Shaping a nanobody against ribosomal protein S12

The surface covered by this nanobody brought together helices, a stretch of strand and neighbouring loops, mixing acidic side chains with nonpolar ones. It belonged to 40S ribosomal protein S12 from Kinetoplastea, whose sequence here may represent a single domain. All structures and outcomes below were predicted by computer, and none was measured.

The target sequence: MAEETPVVVAPVVVVDETPENVQDALRIVLRKSLEVNGLIRGLSEVARSLDRRVAHLCVLAEDCDDPSYKKLITALCKQNNIDLVEVPEKAILAQWAGLQKFDAAGNAKKTFKCSSVAIRDFGERTKALDLLLQNLQ

The starting nanobody: EVQLVESGGGLVQPGGSLRLSCVGSGRSFSSYNVGWYRQAPGQEPEFLARITTRGLLFYADSVKGRFTISRDLAKSTVYLQMDYLKPEDTAVYYCNARHRDDGDEAWGQGTQVTVSS

Co-folded model of the target and the binder:
Amino acid sequence: MAEETPVVVAPVVVVDETPENVQDALRIVLRKSLEVNGLIRGLSEVARSLDRRVAHLCVLAEDCDDPSYKKLITALCKQNNIDLVEVPEKAILAQWAGLQKFDAAGNAKKTFKCSSVAIRDFGERTKALDLLLQNLQ
Amino acid sequence: EVQLVESGGGLVQPGGSLRLSCVGSGRSFSSYNVGWYRQAPGQEPEFLARITTRGLLFYADSVKGRFTISRDLAKSTVYLQMDYLKPEDTAVYYCNARHRDDGDEAWGQGTQVTVSS
């Protein structure tokens, strides 16, 4: 029986992780947001969150297949003064946004594609968040 | 339209190093996310590294710790420093640039990297 929600494979985050670099910081920030249900996923949901200024940060995949959507997200972020961070690939973003399914042995079974996410709640203040925001200016 | 020319490929022994260059012309790299991909015969292209307009660096797990991407905006050049090369790194390496705002995208012609004794 397939499970409809992502199975959380917990890396144990007991203490404030020190990110290796900004890429790692983004990964950690997305995970922390997901843990407090602060991560908005879904094309229309993301766009609406930016338009309503509910989101504080948006992450967009460069290889998004829909140029009009990319233009919309970029314009909404610019118009509403929301930071936009780009990642190279939808698959990477989907992995970090918790859109992977795992089998009973913990191996990745399926990874859904994800063109964008928005963060309305960062969760805990972390070293990763500080590093990420410092690089966004 | 940006145009890209890669250079720096060649034959190298395992454990060796190469530095690839990607020179852009026509438009300034300051508005482009620039990255490197590689493709071995019969395989799909593999993402390696990316530097965004804001200077954020991304690396594929397969090359993390061995490859370093950097840029010199004054020269409109992006580099890929490849250290500790292995035979499995043998491929044609391509530079890609994608404009952040309008989606203008270009690929270089590719440069061959061969790692063999």
């Amino acid at each position: 029986m397939a499970e409809e929600t992502p199975v959380v494979v917990a890396p144990v985050v007991v203490v404030d992780e020190t990110p290796e670099n900004v890429q790692d910081a983004l990964r950690i920030v997305l995970r922390k947001s997901l843990e407090v249900n602060g991560l908005i996923r879904g094309l229309s949901e993301v766009a609406r969150s930016l338009d309503r200024r509910v989101a504080h940060l948006c992450v967009l995949a460069e290889d998004c297949d829909d140029p009009s959507y990319k233009k919309l997200i970029t314009a909404l972020c610019k118009q509403n003064n929301i930071d936009l961070v780009e990642v190279p690939e939808k698959a990477i973003l989907a992995q970090w946004a918790g859109l992977q399914k795992f089998d009973a042995a913990g191996n990745a079974k399926k990874t859904f594609k994800c063109s964008s996410v928005a963060i309305r709640d960062f969760g805990e203040r972390t070293k990763a968040l500080d590093l990420l925001l410092q690089n966004l200016q | 339209e940006v145009q890209l020319v890669e250079s720096g490929g060649g034959l190298v022994q395992p454990g060796g190093s190469l530095r690839l260059s990607c020179v852009g012309s026509g438009r300034s790299f300051s508005s482009y996310n620039v990255g490197w991909y590689r493709q071995a015969p019969g395989q799909e292209p593999e993402f390696l590294a990316r530097i965004t307009t804001r200077g954020l660096l991304f690396y594929a797990d397969s090359v993390k710790g061995r490859f370093t991407i950097s840029r010199d905006l004054a020269k409109s050049t992006v580099y890929l420093q490849m250290d500790y090369l292995k035979p499995e790194d043998t491929a044609v390496y391509y530079c890609n640039a994608r404009h952040r705002d309008d989606g203008d995208e270009a690929w270089g012609q590719g440069t061959q990297v061969t790692v063999s004794s």

Residues are numbered sequentially along each chain, without an antibody numbering scheme. Each trial was compared with the baseline, the best design up to that point.

Trial 1. Lysine in place of Arg50, in the binder's CDR2 loop, produced a large predicted loss. The arginine had formed a salt bridge with the target's Glu62 and rested against Pro88, whereas the lysine variant could not be placed reliably on the target. Positive charge alone was apparently insufficient, perhaps because lysine lacks arginine's reach and broad, flat tip. The starting design remained the baseline.

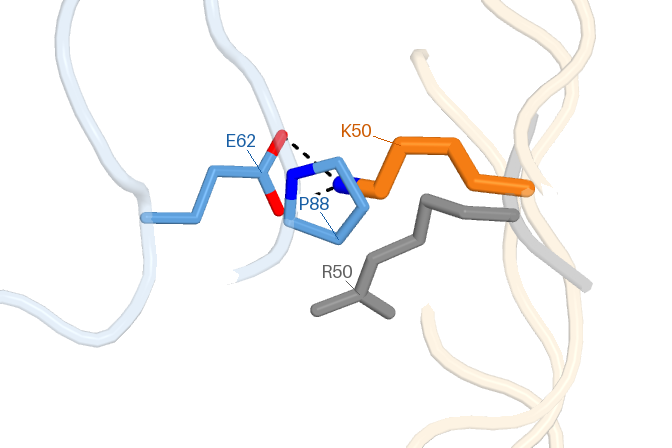
Lysine in place of Arg50 near the target's Glu62 and Pro88, with the old side chain gray, the new one orange and target residues blue. Here and below, any dashes link polar atoms that lie close in one sampled model; the text goes by what most predictions agree on, which may be fewer bonds.

Trial 2. With tyrosine in place of Phe58, also in CDR2, the nanobody was predicted to bind far worse. The phenylalanine ring had lain against the target's Gln23, Val87 and Pro88, and the variant had no dependable binding arrangement. Tyrosine adds only a hydroxyl, which may have been hard to accommodate in this largely nonpolar spot. Phe58 stayed.

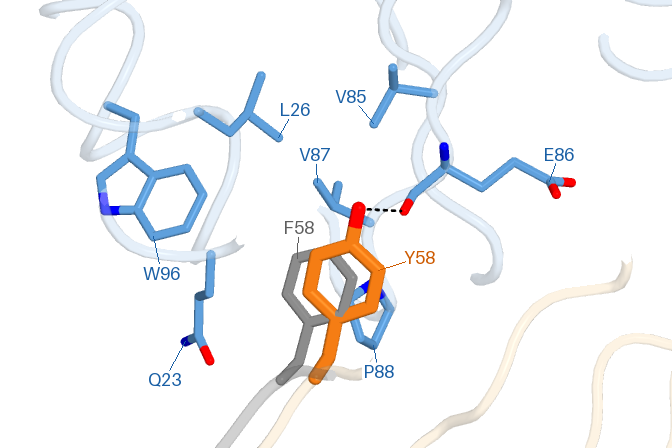
Tyrosine in place of Phe58, with target residues including Gln23, Val87, Pro88 and Trp96.

Trial 3. Lysine in place of Tyr59 in CDR2, together with asparagine in place of Asp101 in CDR3, made predicted binding much weaker. Tyr59 had hydrogen bonded through its backbone to the target's Gln23, while Asp101 had only grazed the target's Lys71 and Thr74. The variant's position was too uncertain to reveal new contacts, and the blame could not be divided between the substitutions. Neither was kept.

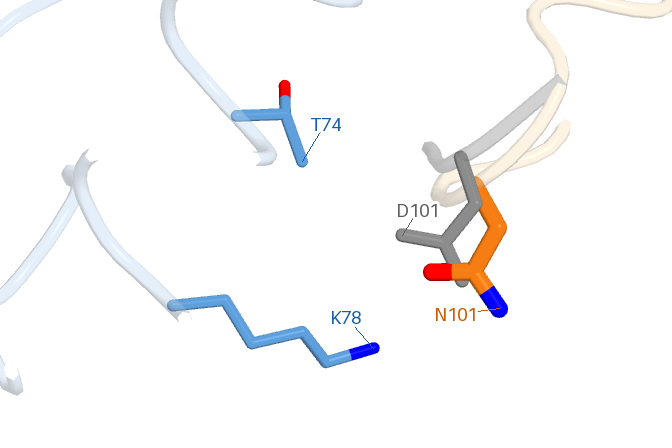
Asparagine in place of Asp101, overlaid on the earlier design's pose beside the target's Thr74 and Lys78.

Trial 4. Lysine in place of Arg54, in CDR2, gave a predicted gain. Arginine had leaned on the target's Leu136 and hydrogen bonded to its backbone, while lysine merely brushed that residue. Since contact was lost, these interactions did not explain the improvement. The Lys54 design became the baseline.

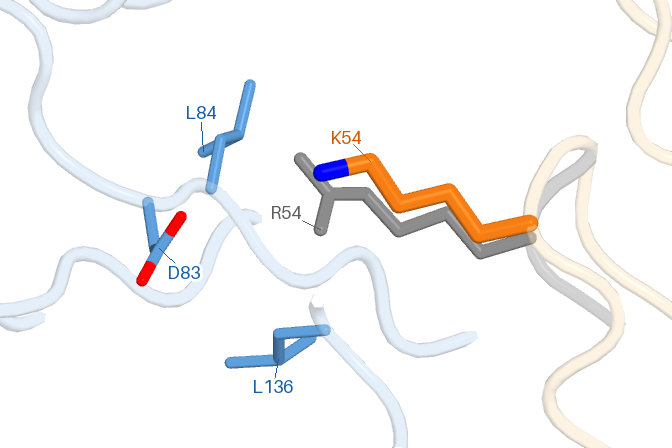
Lysine in place of Arg54, shown with the target's Asp83, Leu84 and Leu136.

Trial 5. Threonine in place of Ser28 in CDR1, along with isoleucine in place of Leu56 in CDR2, yielded a better predicted binder. Neither serine nor threonine made lasting contact with the target. Leu56 had touched the target's Val22 and Asn135, and isoleucine retained only Val22. Its branched shape may have suited that nonpolar neighbour, but neither substitution was tested alone. Both were carried forward.

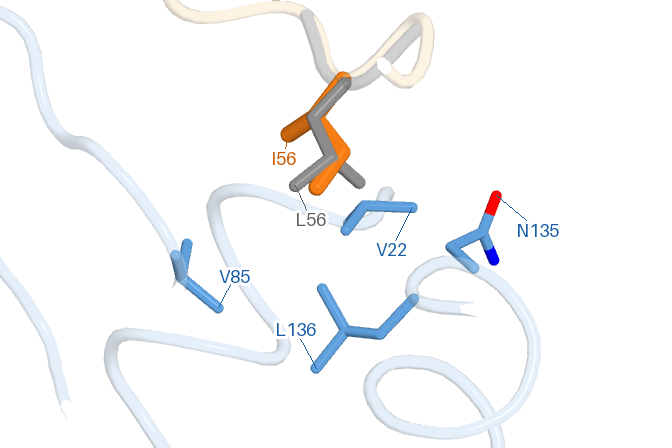
Isoleucine in place of Leu56, with the target's Val22, Val85, Asn135 and Leu136.

Trial 6. Arginine in place of Lys54 restored the original CDR2 residue, and the predicted effect was negative. Lysine had skimmed the target's Asn135 and Leu136. Arginine recovered its packing and hydrogen bond with Leu136, and the binder's Lys64 gained a salt bridge to the target's Glu20. As in trial 4, the design with richer contacts at this position fared worse, so Lys54 stayed.

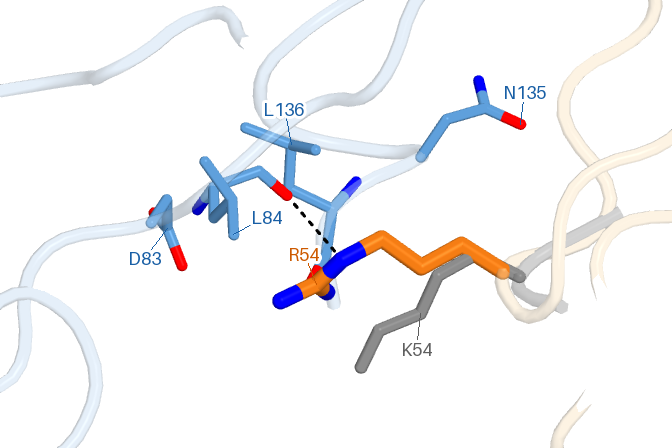
Arginine in place of Lys54, near the target's Asp83, Leu84, Asn135 and Leu136.

Trial 7. Threonine in place of Asp102, in CDR3, led to a large predicted loss. The aspartate had no persistent contact with the target, yet without it the nanobody could not be positioned with confidence. An indirect role in the loop's shape or charge balance was possible, though the contacts offered no explanation. The baseline was unchanged.

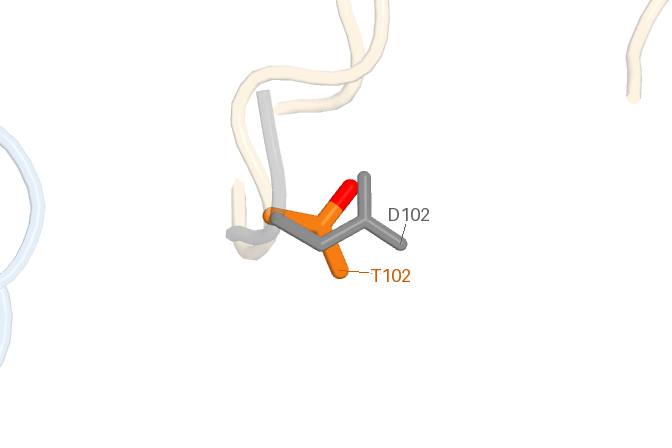
Threonine in place of Asp102, overlaid on the earlier design's pose, with no target residue near enough to draw.

Trial 8. Predicted binding was far weaker with tryptophan in place of Phe58. In the baseline, this CDR2 ring nestled among the target's Gln23, Leu26, Glu86, Val87, Pro88 and Trp96. Tryptophan lost touch with Leu26 and Glu86, and the nanobody shifted. The binder's Arg50 gained packing against the target's Glu62, but Asn33 lost its hold on that glutamate, and Tyr59 lost its backbone hydrogen bond to Gln23. Taken with the tyrosine result, this suggested a site with little room for anything larger than phenylalanine, which was retained.

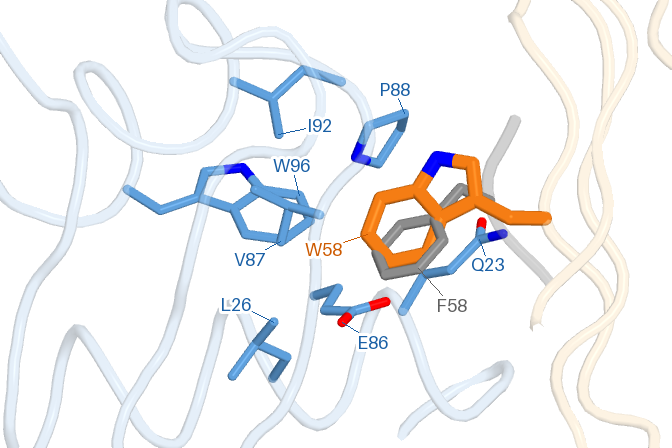
Tryptophan in place of Phe58, among target residues including Gln23, Leu26, Val87, Pro88 and Trp96.

Trial 9. Glycine in place of Arg98, in CDR3, made a much poorer predicted binder. Arginine had lain against the target's Glu62 and formed a salt bridge with it, whereas glycine made no steady contact. New packing of the binder's Arg50 on Glu62, and of its Arg100 on the target's Leu84 and Glu86, did not compensate. The missing charge pair was a likely cause, and glycine may also have loosened the loop. Arg98 was kept.

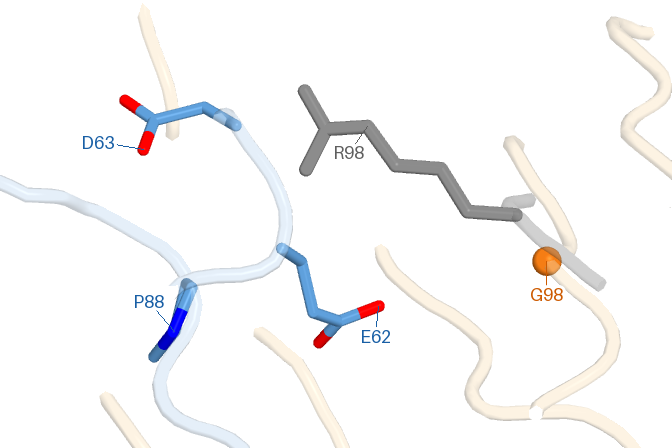
Glycine in place of Arg98, with the target's Glu62, Asp63 and Pro88.

Trial 10. Arginine in place of Lys54 in CDR2, combined with threonine in place of Asp102 in CDR3, was predicted to bind far worse. Lysine's light contacts gave way to a salt bridge with the target's Asp83, plus packing and a hydrogen bond with Leu136. Thr102 grazed the target's Lys71, and the binder's Arg50 gained packing on Glu62. Each substitution had already been unfavorable alone, and these added contacts did not rescue the pair. Both were discarded.

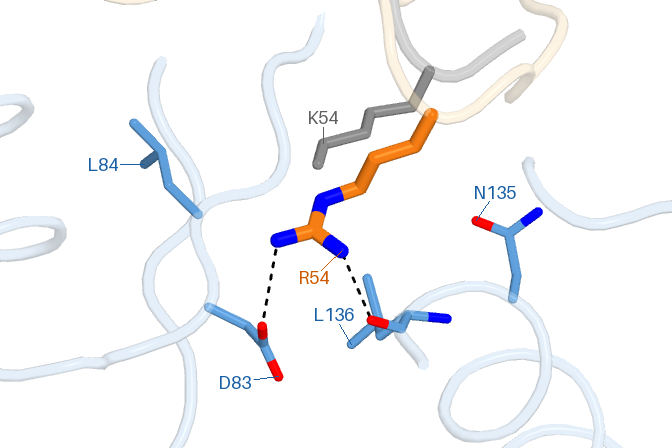
Arginine in place of Lys54, beside the target's Asp83, Leu84, Asn135 and Leu136.

Trial 11. For leucine in place of Lys54, the predicted effect was negative. Like lysine, leucine at this CDR2 position only brushed the target's Asn135 and Leu136, although it also reached Leu84. Elsewhere, the binder's Asp101 gained a salt bridge with the target's Lys78. Lysine was thus preferred to both leucine and arginine, for reasons the contacts left unclear, and it remained.

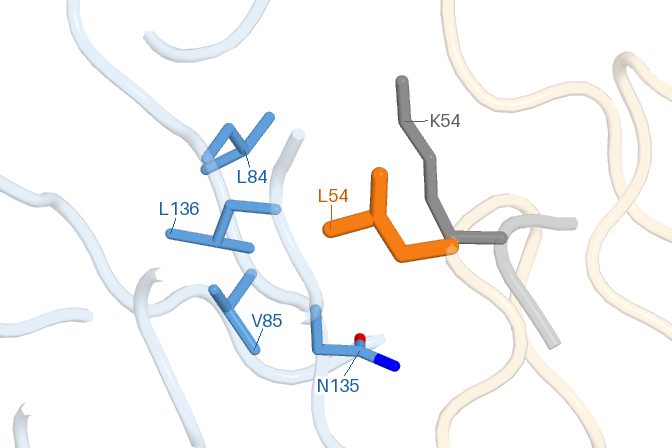
Leucine in place of Lys54, with the target's Leu84, Val85, Asn135 and Leu136.

Trial 12. Histidine in place of Arg100, in CDR3, made predicted binding stronger. Arginine had formed a salt bridge with the target's Glu86, while histidine only lightly touched Thr74 and Glu86. A shorter, mostly neutral side chain may have sat more comfortably here, but the contacts did not account for the gain. His100 joined the baseline.

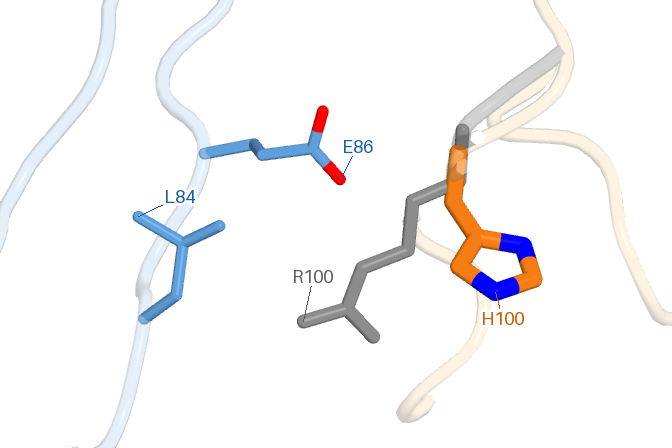
Histidine in place of Arg100, near the target's Leu84 and Glu86.

Trial 13. Arginine in place of Asp101, in CDR3, brought a large predicted loss. The aspartate had sat at the fringe of the target's Lys71 and Thr74, and arginine put a positive charge close to the target's Lys78. Repulsion from this lysine-bearing surface was a plausible cause. The asparagine of trial 3 had also removed the negative charge, though alongside another substitution. Asp101 stayed.

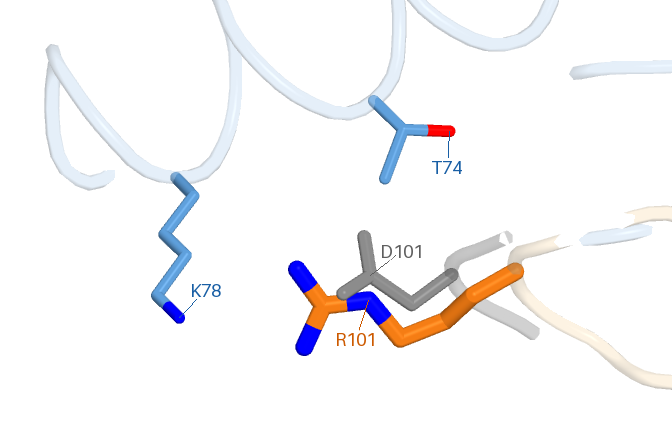
Arginine in place of Asp101, with the target's Thr74 and Lys78.

Trial 14. With methionine in place of Arg50, the nanobody was a poorer predicted binder. Methionine at this CDR2 position packed against the target's Glu62, Val87 and Pro88, but could not reproduce arginine's salt bridge to Glu62. Lysine had offered charge and methionine offered packing, so the site probably favored arginine's combination of charge and shape. Arg50 was retained.

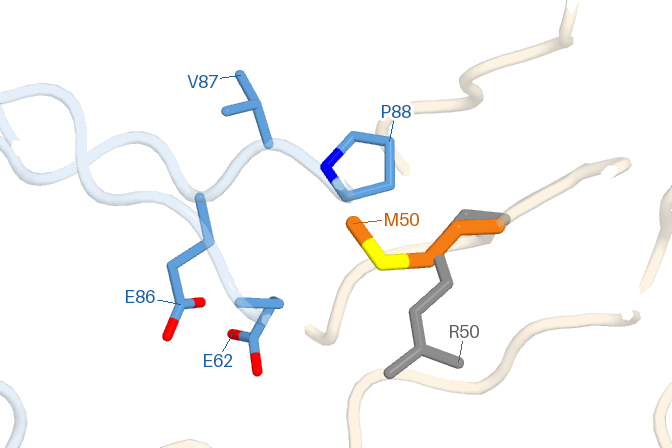
Methionine in place of Arg50, alongside the target's Glu62, Glu86, Val87 and Pro88.

Trial 15. Arginine in place of His100 and glutamate in place of Asp104, both in CDR3, gave a predicted loss. Like histidine, arginine just skimmed the target's Thr74 and Glu86, without regaining its earlier salt bridge. Neither acidic residue at position 104 engaged the target steadily. The result agreed with trial 12, although a contribution from Glu104 could not be excluded. Neither substitution was adopted.

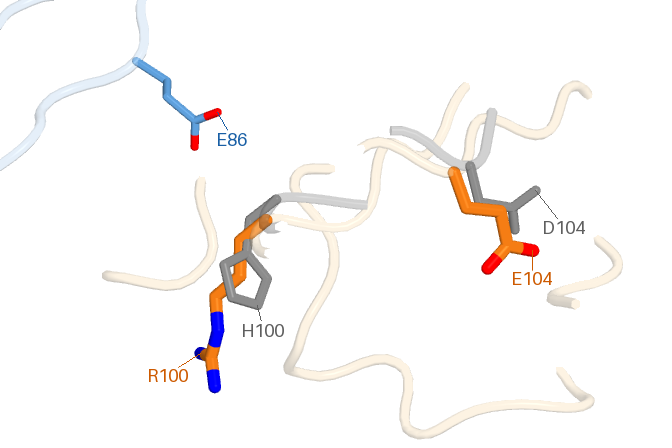
Arginine in place of His100 and glutamate in place of Asp104, with the target's Glu86.

The best design was the one from trial 12, carrying Thr28, Lys54, Ile56 and His100. It was predicted to bind far better than the starting nanobody, with moderate confidence in the modelled interface.

The final sequence: EVQLVESGGGLVQPGGSLRLSCVGSGRTFSSYNVGWYRQAPGQEPEFLARITTKGILFYADSVKGRFTISRDLAKSTVYLQMDYLKPEDTAVYYCNARHHDDGDEAWGQGTQVTVSS

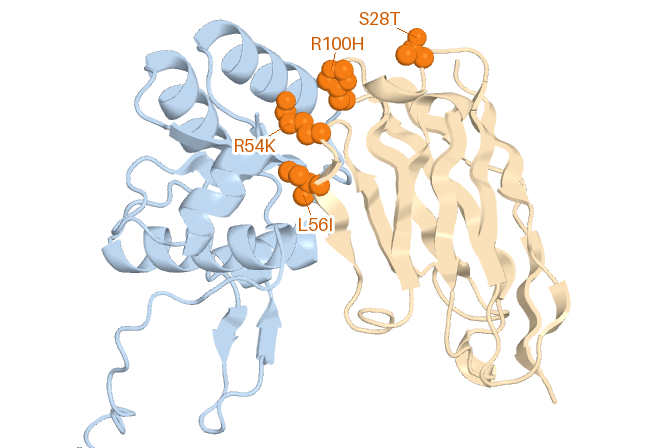
The final complex, with the target pale blue, the binder pale orange and side chains that differ from the start as orange spheres.

For this target, the predictions favored a binder with arginines at positions 50 and 98 facing the target's Glu62, and a phenylalanine at 58 fitted against Gln23, Leu26, Val87, Pro88 and Trp96. Around that core, the binder's Asn33 hydrogen bonded to Glu62 and Glu86, Phe47 covered Pro88 and Glu89, and Lys64 paired with Glu20, though none of these three was varied. The binder's Ile56 rested on Val22, and the backbone of Tyr59 bonded to Gln23. At the binder's margins, the predictions preferred lysine at 54, histidine at 100 and aspartates at 101 and 102. They argued against a larger ring at 58, replacing either central arginine, or placing positive charge near the target's Lys78. An extra hydrogen bond or salt bridge at the edge was no guarantee of stronger predicted binding.